Side chains at the interface between an antibody Fv and a plasmid stabilization protein

Our target is a plasmid stabilization protein from Aquimarina, possibly one domain of it, and our binder is an antibody Fv: a heavy chain, H:, and a light chain, L:. Residues without a prefix belong to the target, and numbers run sequentially along each chain.

The target sequence: MVLKTALQFAKDFKSIKDVSLRHKVKHVLESLKTAKSVNDVPHFKKINGNDKAYKMGIGFYYLVGIITSEQEITLMRLLHRDQVLQVIKNT

The starting design: VH: DVQLVESGGGLVQPGGSRKLSCSASGFTIEDYWLHWVRQAPEKGLEWVAYIEDESGGKYYADTVKGRFTISRDDPKNTLFLQMTSLRSEDTAMYYCVREPAPTSPSGGYFWGQGTTLTVSS VL: DIVMTQATSSVPVTPGESVSISCRSSKSLLLKFGINSLYWFLQRPGQSPQLLIYRASNRESGVPDRFSGSGSGTAFTLTISRLEAEDVGVYYCMQQSEESQTFGAGTKLELK

How does this design sit? The heavy chain settles on the target's strands, where H:W33, H:H35 and H:Y50 gather around F60 and H:D53 pairs its charge with K55. H:E99 forms a salt bridge with R81. The light chain leans on the helices: L:F33 and L:I35 rest against V87, D82 and Q83, L:K32 pairs with D12, L:E99 pairs with K24, and L:S37, L:Y39 and L:R55 all bond to D82. Every structure here, and every verdict of better, worse or unchanged, is a computed estimate, not a measurement. Whether any of these designs binds is unknown.

We take the starting design as the template. A variant predicted to be better replaces it; otherwise the template stays.

Problem: Start at the edge, in CDR-H1. H:E30 only grazes K45. Would ordering H:E30D give us a better binder than we have now?

Solution: No, an equivalent binder is predicted, and the template stays. H:D30 has no steady contact with the target. The original contact was so slight that there was probably little to lose.

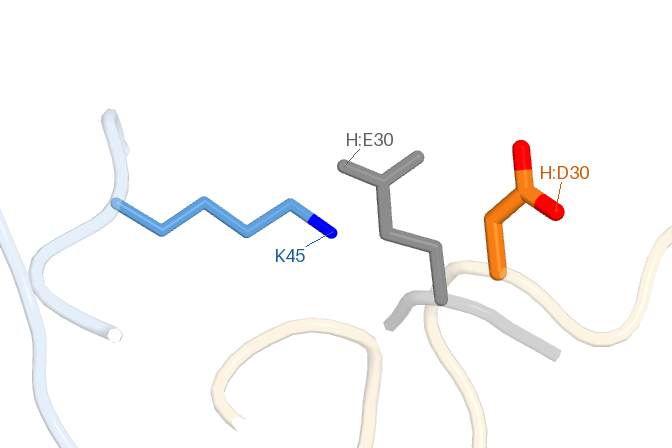
The swap H:E30D near target K45, with the old side chain in gray, the new one in orange and the target in blue. Each close-up shows one of several predicted models, with close polar atoms joined by dashes; only those that persist from model to model count as bonds in the text.

Problem: Now CDR-L3. L:S97 lightly brushes Y61 and H80. If L:S97L were adopted, would it be worth keeping for binding purposes?

Solution: Yes, predicted binding improves with it, and by a large step, so this variant becomes the template. The backbone of L:L97 now hydrogen-bonds to H80, and neighbouring L:E98 reaches L21, while H:E99 loses its packing on R81. A backbone bond doesn't itself require leucine, so the contacts only partly explain the size of the gain.

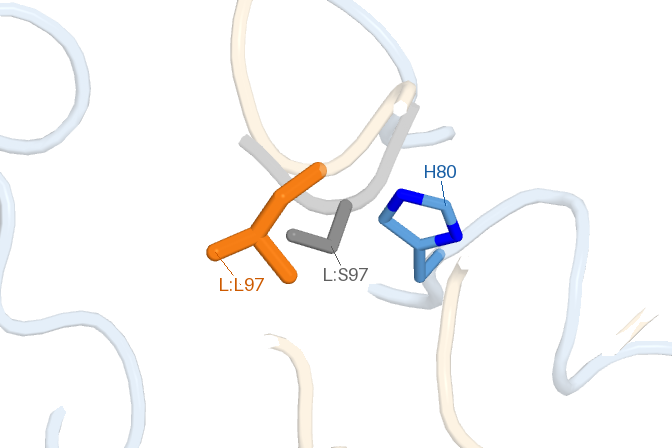
The swap L:S97L beside target H80.

Problem: Three swaps together: H:Y50L, H:S55L and L:K32H. H:Y50 packs on F60, H:S55 touches H43 and bonds to it through its backbone, and L:K32 holds a salt bridge with D12. Does the trio raise, lower or preserve binding to the target?

Solution: It lowers it, by a wide margin in the prediction, and the template stands. H:L50 finds no steady contact, H:L55 moves onto G57, and L:H32 rests on S15 with the D12 pairing gone. A few contacts appear elsewhere, including H:D53 bonding to Y62. A lost aromatic contact and a lost charge pair may both matter, but we can't divide the blame.

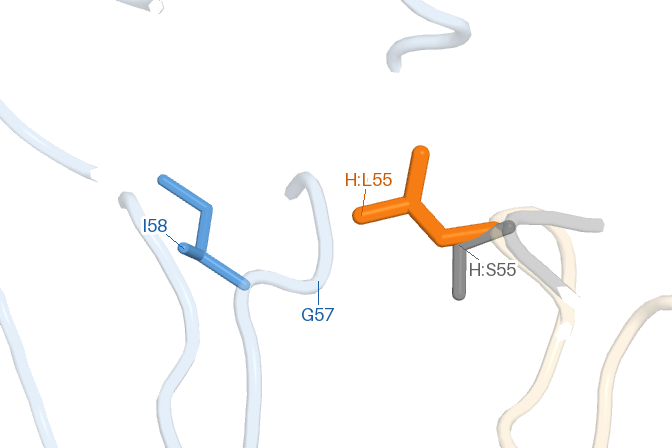
The swap H:S55L, with target G57 and I58.

Problem: Stay with the heavy chain: H:E52Q, H:E54D and H:P100I. H:E52 packs on G57, H:E54 skims K45, and H:P100, in CDR-H3, bonds to R81 through its backbone. With all three made, would you call the result a stronger or weaker binder?

Solution: Stronger, by prediction, and it becomes the template. H:Q52 keeps G57 and adds a side-chain bond to the backbone of G59. H:D54 now packs on H43 and K45, and H:I100 keeps the backbone bond to R81. H:W33 gains G59, while H:P102 lets go of Y62. The new bond from glutamine's polar amide may help, though the three swaps were never separated.

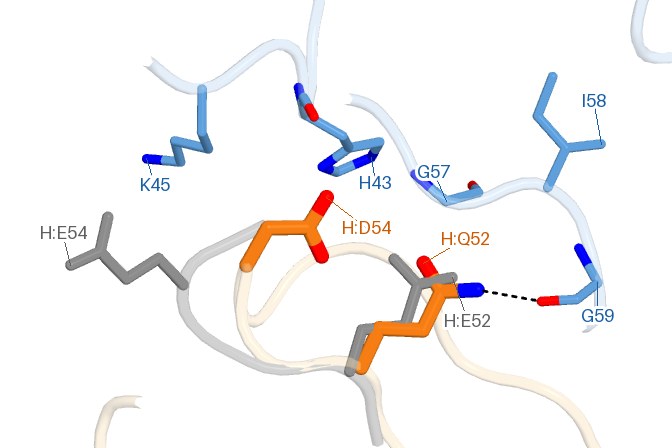
The swaps H:E52Q and H:E54D, with target H43, K45, G57, I58 and G59.

Problem: Consider the large tryptophan in CDR-H1. H:W33 packs on G59, F60, Y62 and R81 and hydrogen-bonds to Y62. L:Q96 packs on F60 and bonds to H80 through its backbone. Does H:W33F with L:Q96M strengthen the binding of the binder to the target?

Solution: No, predicted binding gets much weaker, and we keep the template. H:F33 touches only Y62. L:M96 keeps both old contacts and adds R81, but H:H35 loses F60 and L:E99 loses its bond to S20. Phenylalanine is smaller and can't form tryptophan's side-chain hydrogen bond, a likely part of the loss.

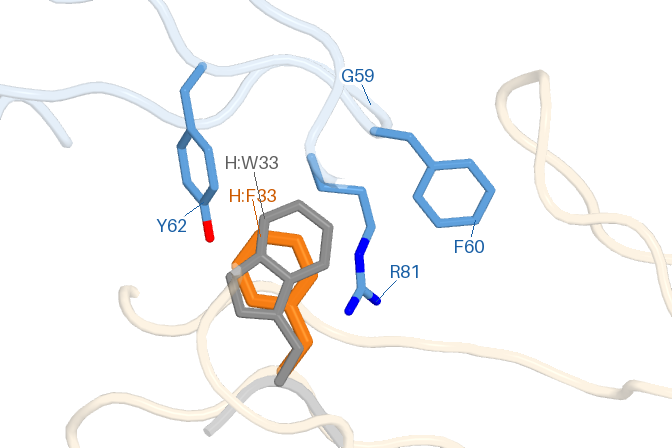
The swap H:W33F among target G59, F60, Y62 and R81.

Problem: Next come H:P102L, L:Q96H and L:E99D. H:P102 packs on R81 and V84, and L:Q96 sits as before. L:E99 packs on L21, K24 and G59, bonds to S20 and pairs with K24, although it also lies near the like charge of D18. In which direction do these swaps shift affinity for the target?

Solution: Downward; affinity likely drops, and sharply, so the template is unchanged. Notice that H:L102 gains a broad set of contacts, from K55 and Y62 to V84, L85 and I88, and L:H96 adds D82. But L:D99 loses K24, S20 and L21, keeping G59 and bonding to the backbone of F60. Aspartate is shorter than glutamate, so the lost charge pair may outweigh the added packing.

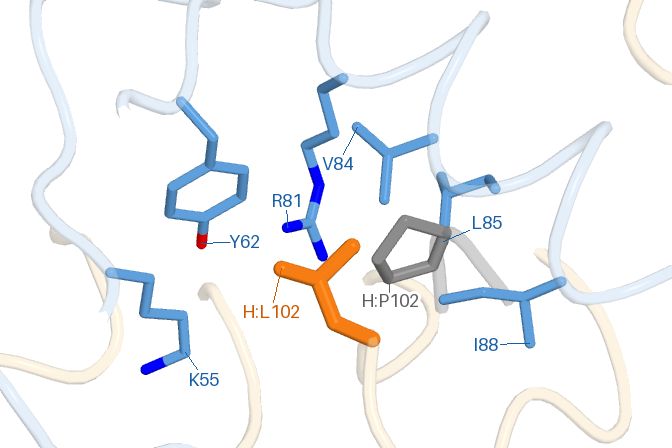
The swap H:P102L, with target K55, Y62, R81, V84, L85 and I88.

Problem: Three neighbours in CDR-L3: L:Q96M, L:E98Q and L:S100P. L:Q96 has its F60 and H80 contacts. L:E98 packs on D18 and L21, despite D18's like charge, and pairs backbone to backbone with F60. L:S100 merely grazes F60. Is this variant a better binder than the template?

Solution: No, a worse binder is predicted, and the template holds. L:Q98 drops to a faint touch on F60, L:P100 has no steady contact, and L:M96 adds R81. On the heavy chain, H:W33 loses G59 and H:H35 loses F60. Removing the like charge near D18 brings no visible benefit here, perhaps because the backbone pairing goes with it.

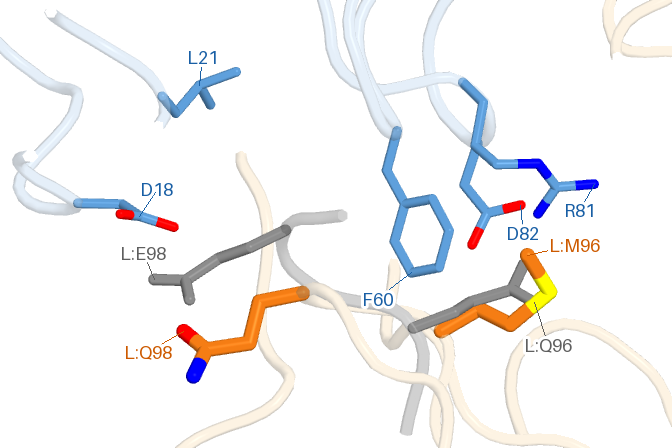
The swaps L:Q96M and L:E98Q, with target D18, L21, F60, R81 and D82.

Problem: Now a single swap, L:E99T. The glutamate has its salt bridge with K24, its bond to S20, and its packing on L21, K24 and G59. If L:E99T were adopted, would it be worth keeping?

Solution: No, predicted binding declines severely with it, and the template remains. L:T99 only grazes D18, G59 and F60. H:Y50 gains a bond to the backbone of G59, but that evidently doesn't compensate. Threonine is short and uncharged, so it can't replace the pairing with K24, and here no other swap shares the blame.

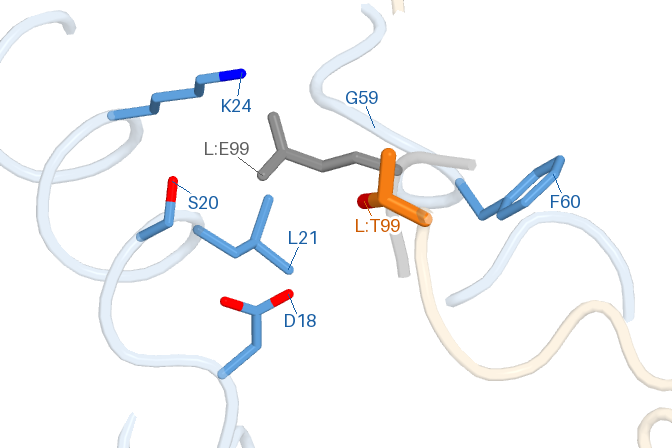
The swap L:E99T, with target D18, S20, L21, K24, G59 and F60.

Problem: What if the side chain at that position is long but uncharged? Try L:E99M together with L:F33S. L:F33, in CDR-L1, packs on Q86, V87 and N90; L:E99 is as just described. Is binding raised, lowered or preserved?

Solution: Lowered, again by a large predicted margin, and the template doesn't move. L:M99 still packs on L21, K24 and G59, but the salt bridge and the S20 bond are gone. L:S33 trades its helix packing for a touch and a hydrogen bond at Q83. The likely lesson is that packing without charge isn't enough at 99, though losing the aromatic ring at 33 may contribute.

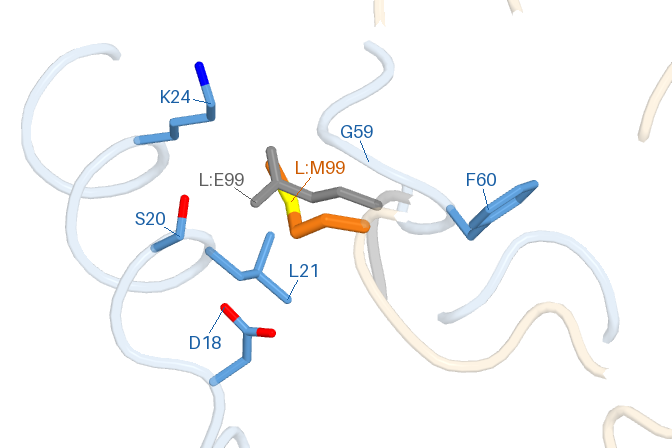
The swap L:E99M, with target D18, S20, L21, K24, G59 and F60.

Problem: And an aromatic there? Take L:E99Y with H:Y50F and H:A101R. H:Y50 packs on F60, H:A101 scarcely touches R81, and L:E99 has its usual contacts. Is the result a stronger or weaker binder?

Solution: Weaker, and by prediction far weaker; the template stays in place. L:Y99 keeps S20, K24 and G59 but not the salt bridge. H:F50 packs on F60 and G59, and H:R101 finds no steady contact. H:W33 also loses its bond to Y62. The missing negative charge at 99 is again a plausible cause, while an arginine near R81 adds like charge.

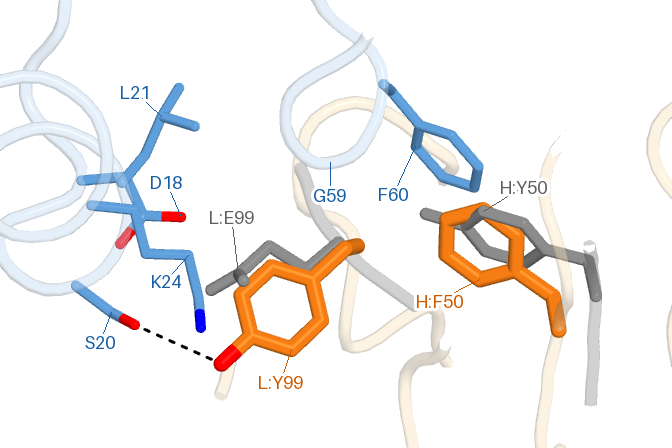
The swaps L:E99Y and H:Y50F, with target D18, S20, L21, K24, G59 and F60.

Problem: Return to CDR-H2 with H:S55T, paired with L:S100Y. In the present template H:S55 has no steady contact, and L:S100 grazes F60. Does the pair strengthen the binding of the binder to the target?

Solution: Yes, it is predicted to strengthen binding, and this variant becomes the template. H:T55 bonds to H43 through its backbone and packs on K45, K55 and M56. Nearby, H:D54 forms a salt bridge with K55 and H:D53 packs on Y62, though H:H35 loses F60. L:Y100 still only grazes F60. Threonine's extra methyl may help the packing, but the pair was not tested apart.

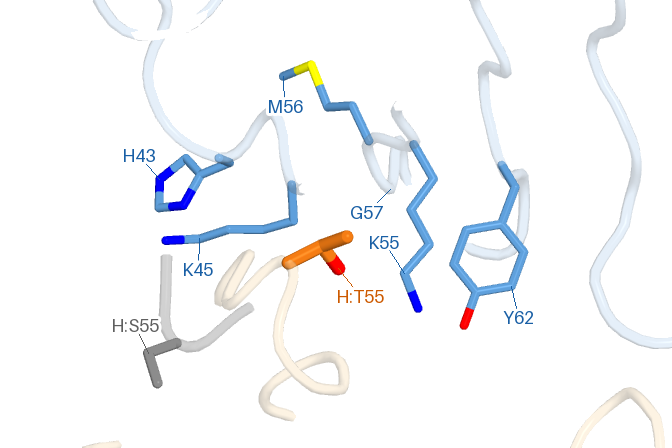
The swap H:S55T, with target H43, K45, K55, M56, G57 and Y62.

Problem: Two tyrosines are exchanged: H:Y59H and L:Y39E. H:Y59 packs on G59 and bonds to its backbone; L:Y39 packs on D82 and bonds to it. Which way does affinity shift?

Solution: Downward; affinity likely drops, and we keep the template. H:H59 barely reaches K24 and G59, and L:E39 has no steady contact. Glutamate facing the acid D82 would be expected to repel it, but the loss at H:59 may count as well.

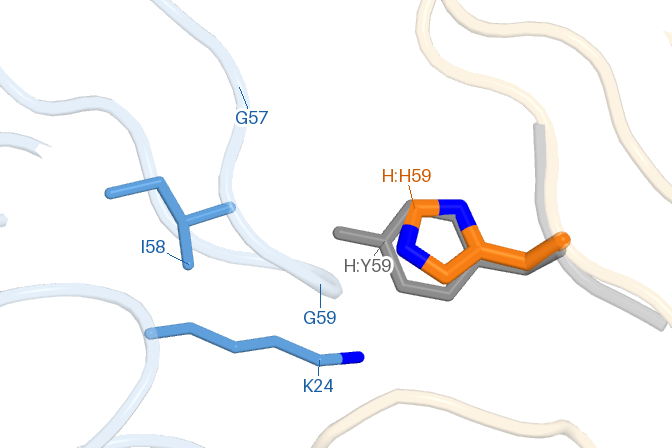
The swap H:Y59H, with target K24, G57, I58 and G59.

Problem: Look at H:D53, which pairs with K55 and both packs on and bonds to Y62. L:Y100 only skims F60. Would H:D53S with L:Y100R make a better binder?

Solution: No, a much worse binder is predicted, and the template is retained. Neither new residue has a steady contact. H:D54 moves in to bond and pack on Y62, but H:W33 loses its packing on G59 and Y62. Serine has no charge to offer K55, a likely part of the drop.

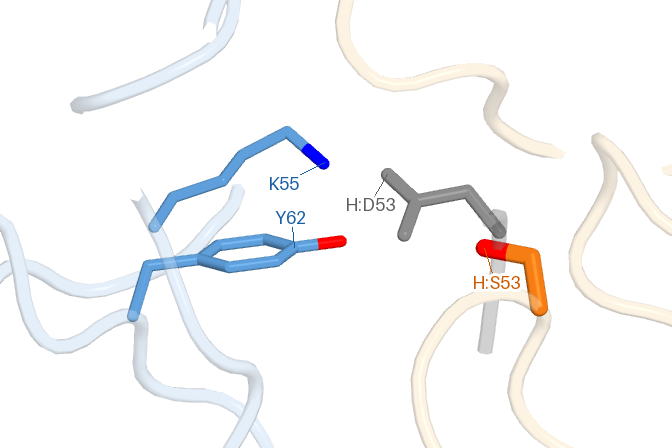
The swap H:D53S, with target K55 and Y62.

Problem: Three more together: H:Y50F, L:Y39N and L:Q96L. H:Y50 packs on F60, L:Y39 packs on and bonds to D82, and L:Q96 packs on F60 with its backbone bonded to H80. Are they worth adopting?

Solution: No, predicted binding declines steeply with them, and the template carries on. H:F50 and L:L96 keep the listed contacts of the residues they replace. Only L:N39 loses its own, letting go of D82. That loss may contribute, but the contacts don't account for so large a fall.

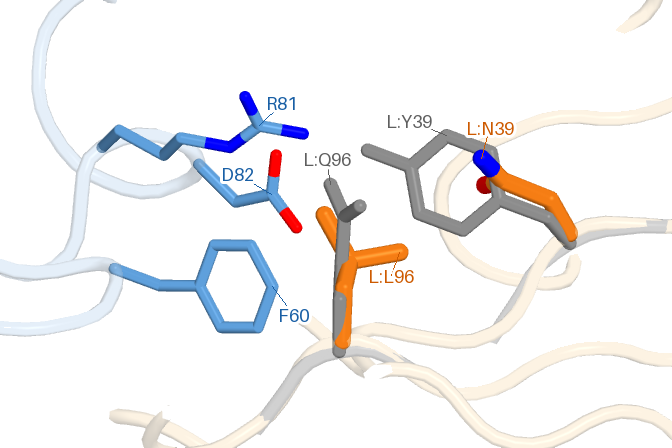
The swaps L:Q96L and L:Y39N, with target F60, R81 and D82.

Problem: Suppose we add polar and aromatic bulk: H:P102Q, L:Q96Y and L:E98Y. H:P102 packs on R81 and V84, L:Q96 holds F60 and H80, and L:E98 holds D18, L21 and the backbone of F60. Is binding raised, lowered or preserved?

Solution: Lowered, in the prediction, so the template is kept. Yet the new residues look busy: H:Q102 bonds to Y62 and R81, L:Y96 bonds to R81 and packs on H80, and L:Y98 keeps its contacts and adds I16. Elsewhere H:D53 loses its salt bridge with K55, and both H:D53 and H:W33 lose their bonds to Y62. Perhaps the local gains cost more valuable polar contacts.

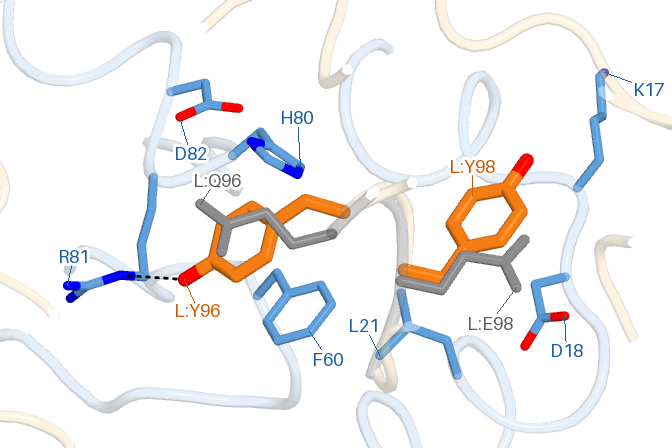
The swaps L:E98Y and L:Q96Y, with target K17, D18, L21, F60, H80, R81 and D82.

Problem: One swap alone in CDR-L1: L:Y39R. The tyrosine packs on D82 and bonds to it. Is the arginine version stronger or weaker?

Solution: Neither; it is predicted to be comparable to before, and the template stays. L:R39 forms a salt bridge with D82 but lies near the like charge of R81. L:Q96 gains a bond to R81, while H:I100 loses its own. Opposite charge probably replaces what tyrosine supplied, without a net gain.

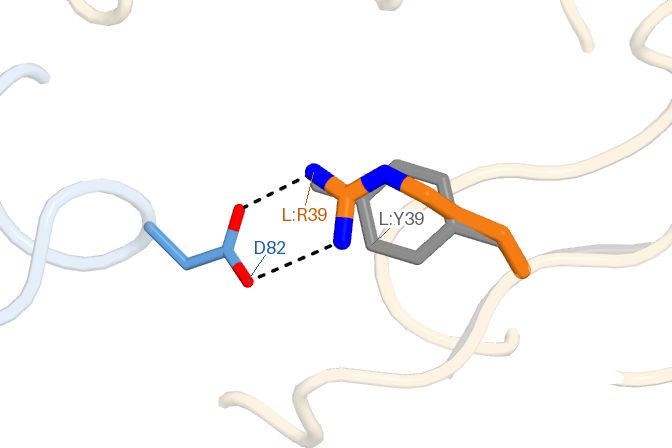
The swap L:Y39R beside target D82.

Problem: Finally, H:D53G by itself. The aspartate pairs with K55 and packs on and bonds to Y62. Does this swap strengthen binding?

Solution: No, binding is predicted to get weaker, and the template is kept. H:G53 barely touches Y62, and H:E99 and H:I100 each lose a contact with R81. Glycine has no side chain to pair with K55, the simplest reason for the decline.

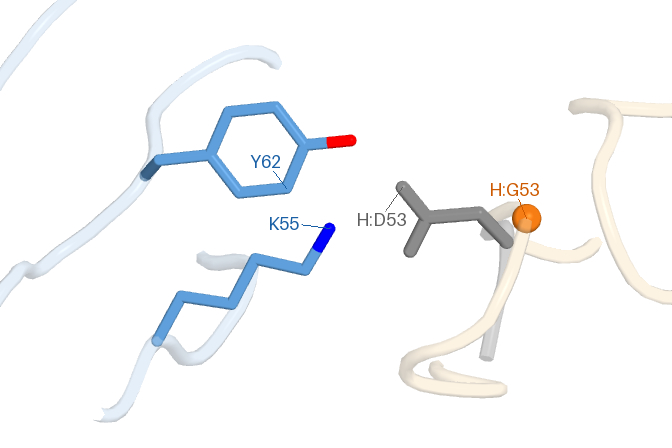
The swap H:D53G, with target K55 and Y62.

So the best design is the template that came out of H:S55T with L:S100Y. It also carries L:S97L, H:E52Q, H:E54D and H:P100I, and it is predicted to be far better than the starting design.

The final design: VH: DVQLVESGGGLVQPGGSRKLSCSASGFTIEDYWLHWVRQAPEKGLEWVAYIQDDTGGKYYADTVKGRFTISRDDPKNTLFLQMTSLRSEDTAMYYCVREIAPTSPSGGYFWGQGTTLTVSS VL: DIVMTQATSSVPVTPGESVSISCRSSKSLLLKFGINSLYWFLQRPGQSPQLLIYRASNRESGVPDRFSGSGSGTAFTLTISRLEAEDVGVYYCMQQLEEYQTFGAGTKLELK

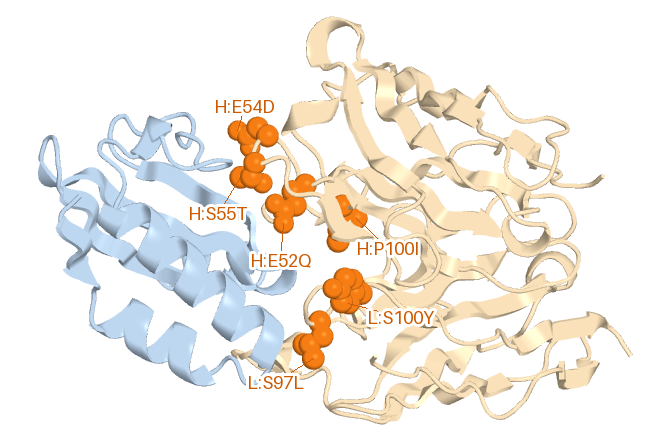
The whole final complex, target in pale blue and binder in pale orange, with the side chains that differ from the start as orange spheres.

What, then, does this target want from a binder? The predictions favor acids facing its lysines. Keep glutamate at L:99 for K24: aspartate, threonine, methionine and tyrosine all fared far worse, threonine on its own. Keep aspartate at H:53 for K55 and Y62: glycine alone was worse, and serine, in company, far worse. Around D82 they favor a partner that can bond or carry positive charge. At L:39 tyrosine and arginine look equivalent, while glutamate and asparagine appeared only in losing combinations.

Around F60 and Y62, large aromatics at H:33 and H:50 look sensible, but their replacements were never tested alone. The same caution covers L:96 and L:98, where every replacement came in a losing group. Leucine at L:97 has the clearest support of any gain, since it was tested alone. Glutamine at H:52, aspartate at H:54, isoleucine at H:100 and threonine at H:55 are favored only as parts of their groups. H:30 seems tolerant, at least of aspartate.

What should we avoid? Removing the acids that face K24 and K55, placing an acid against D82, and trusting new contacts at one position without checking what the rest of the interface gives up.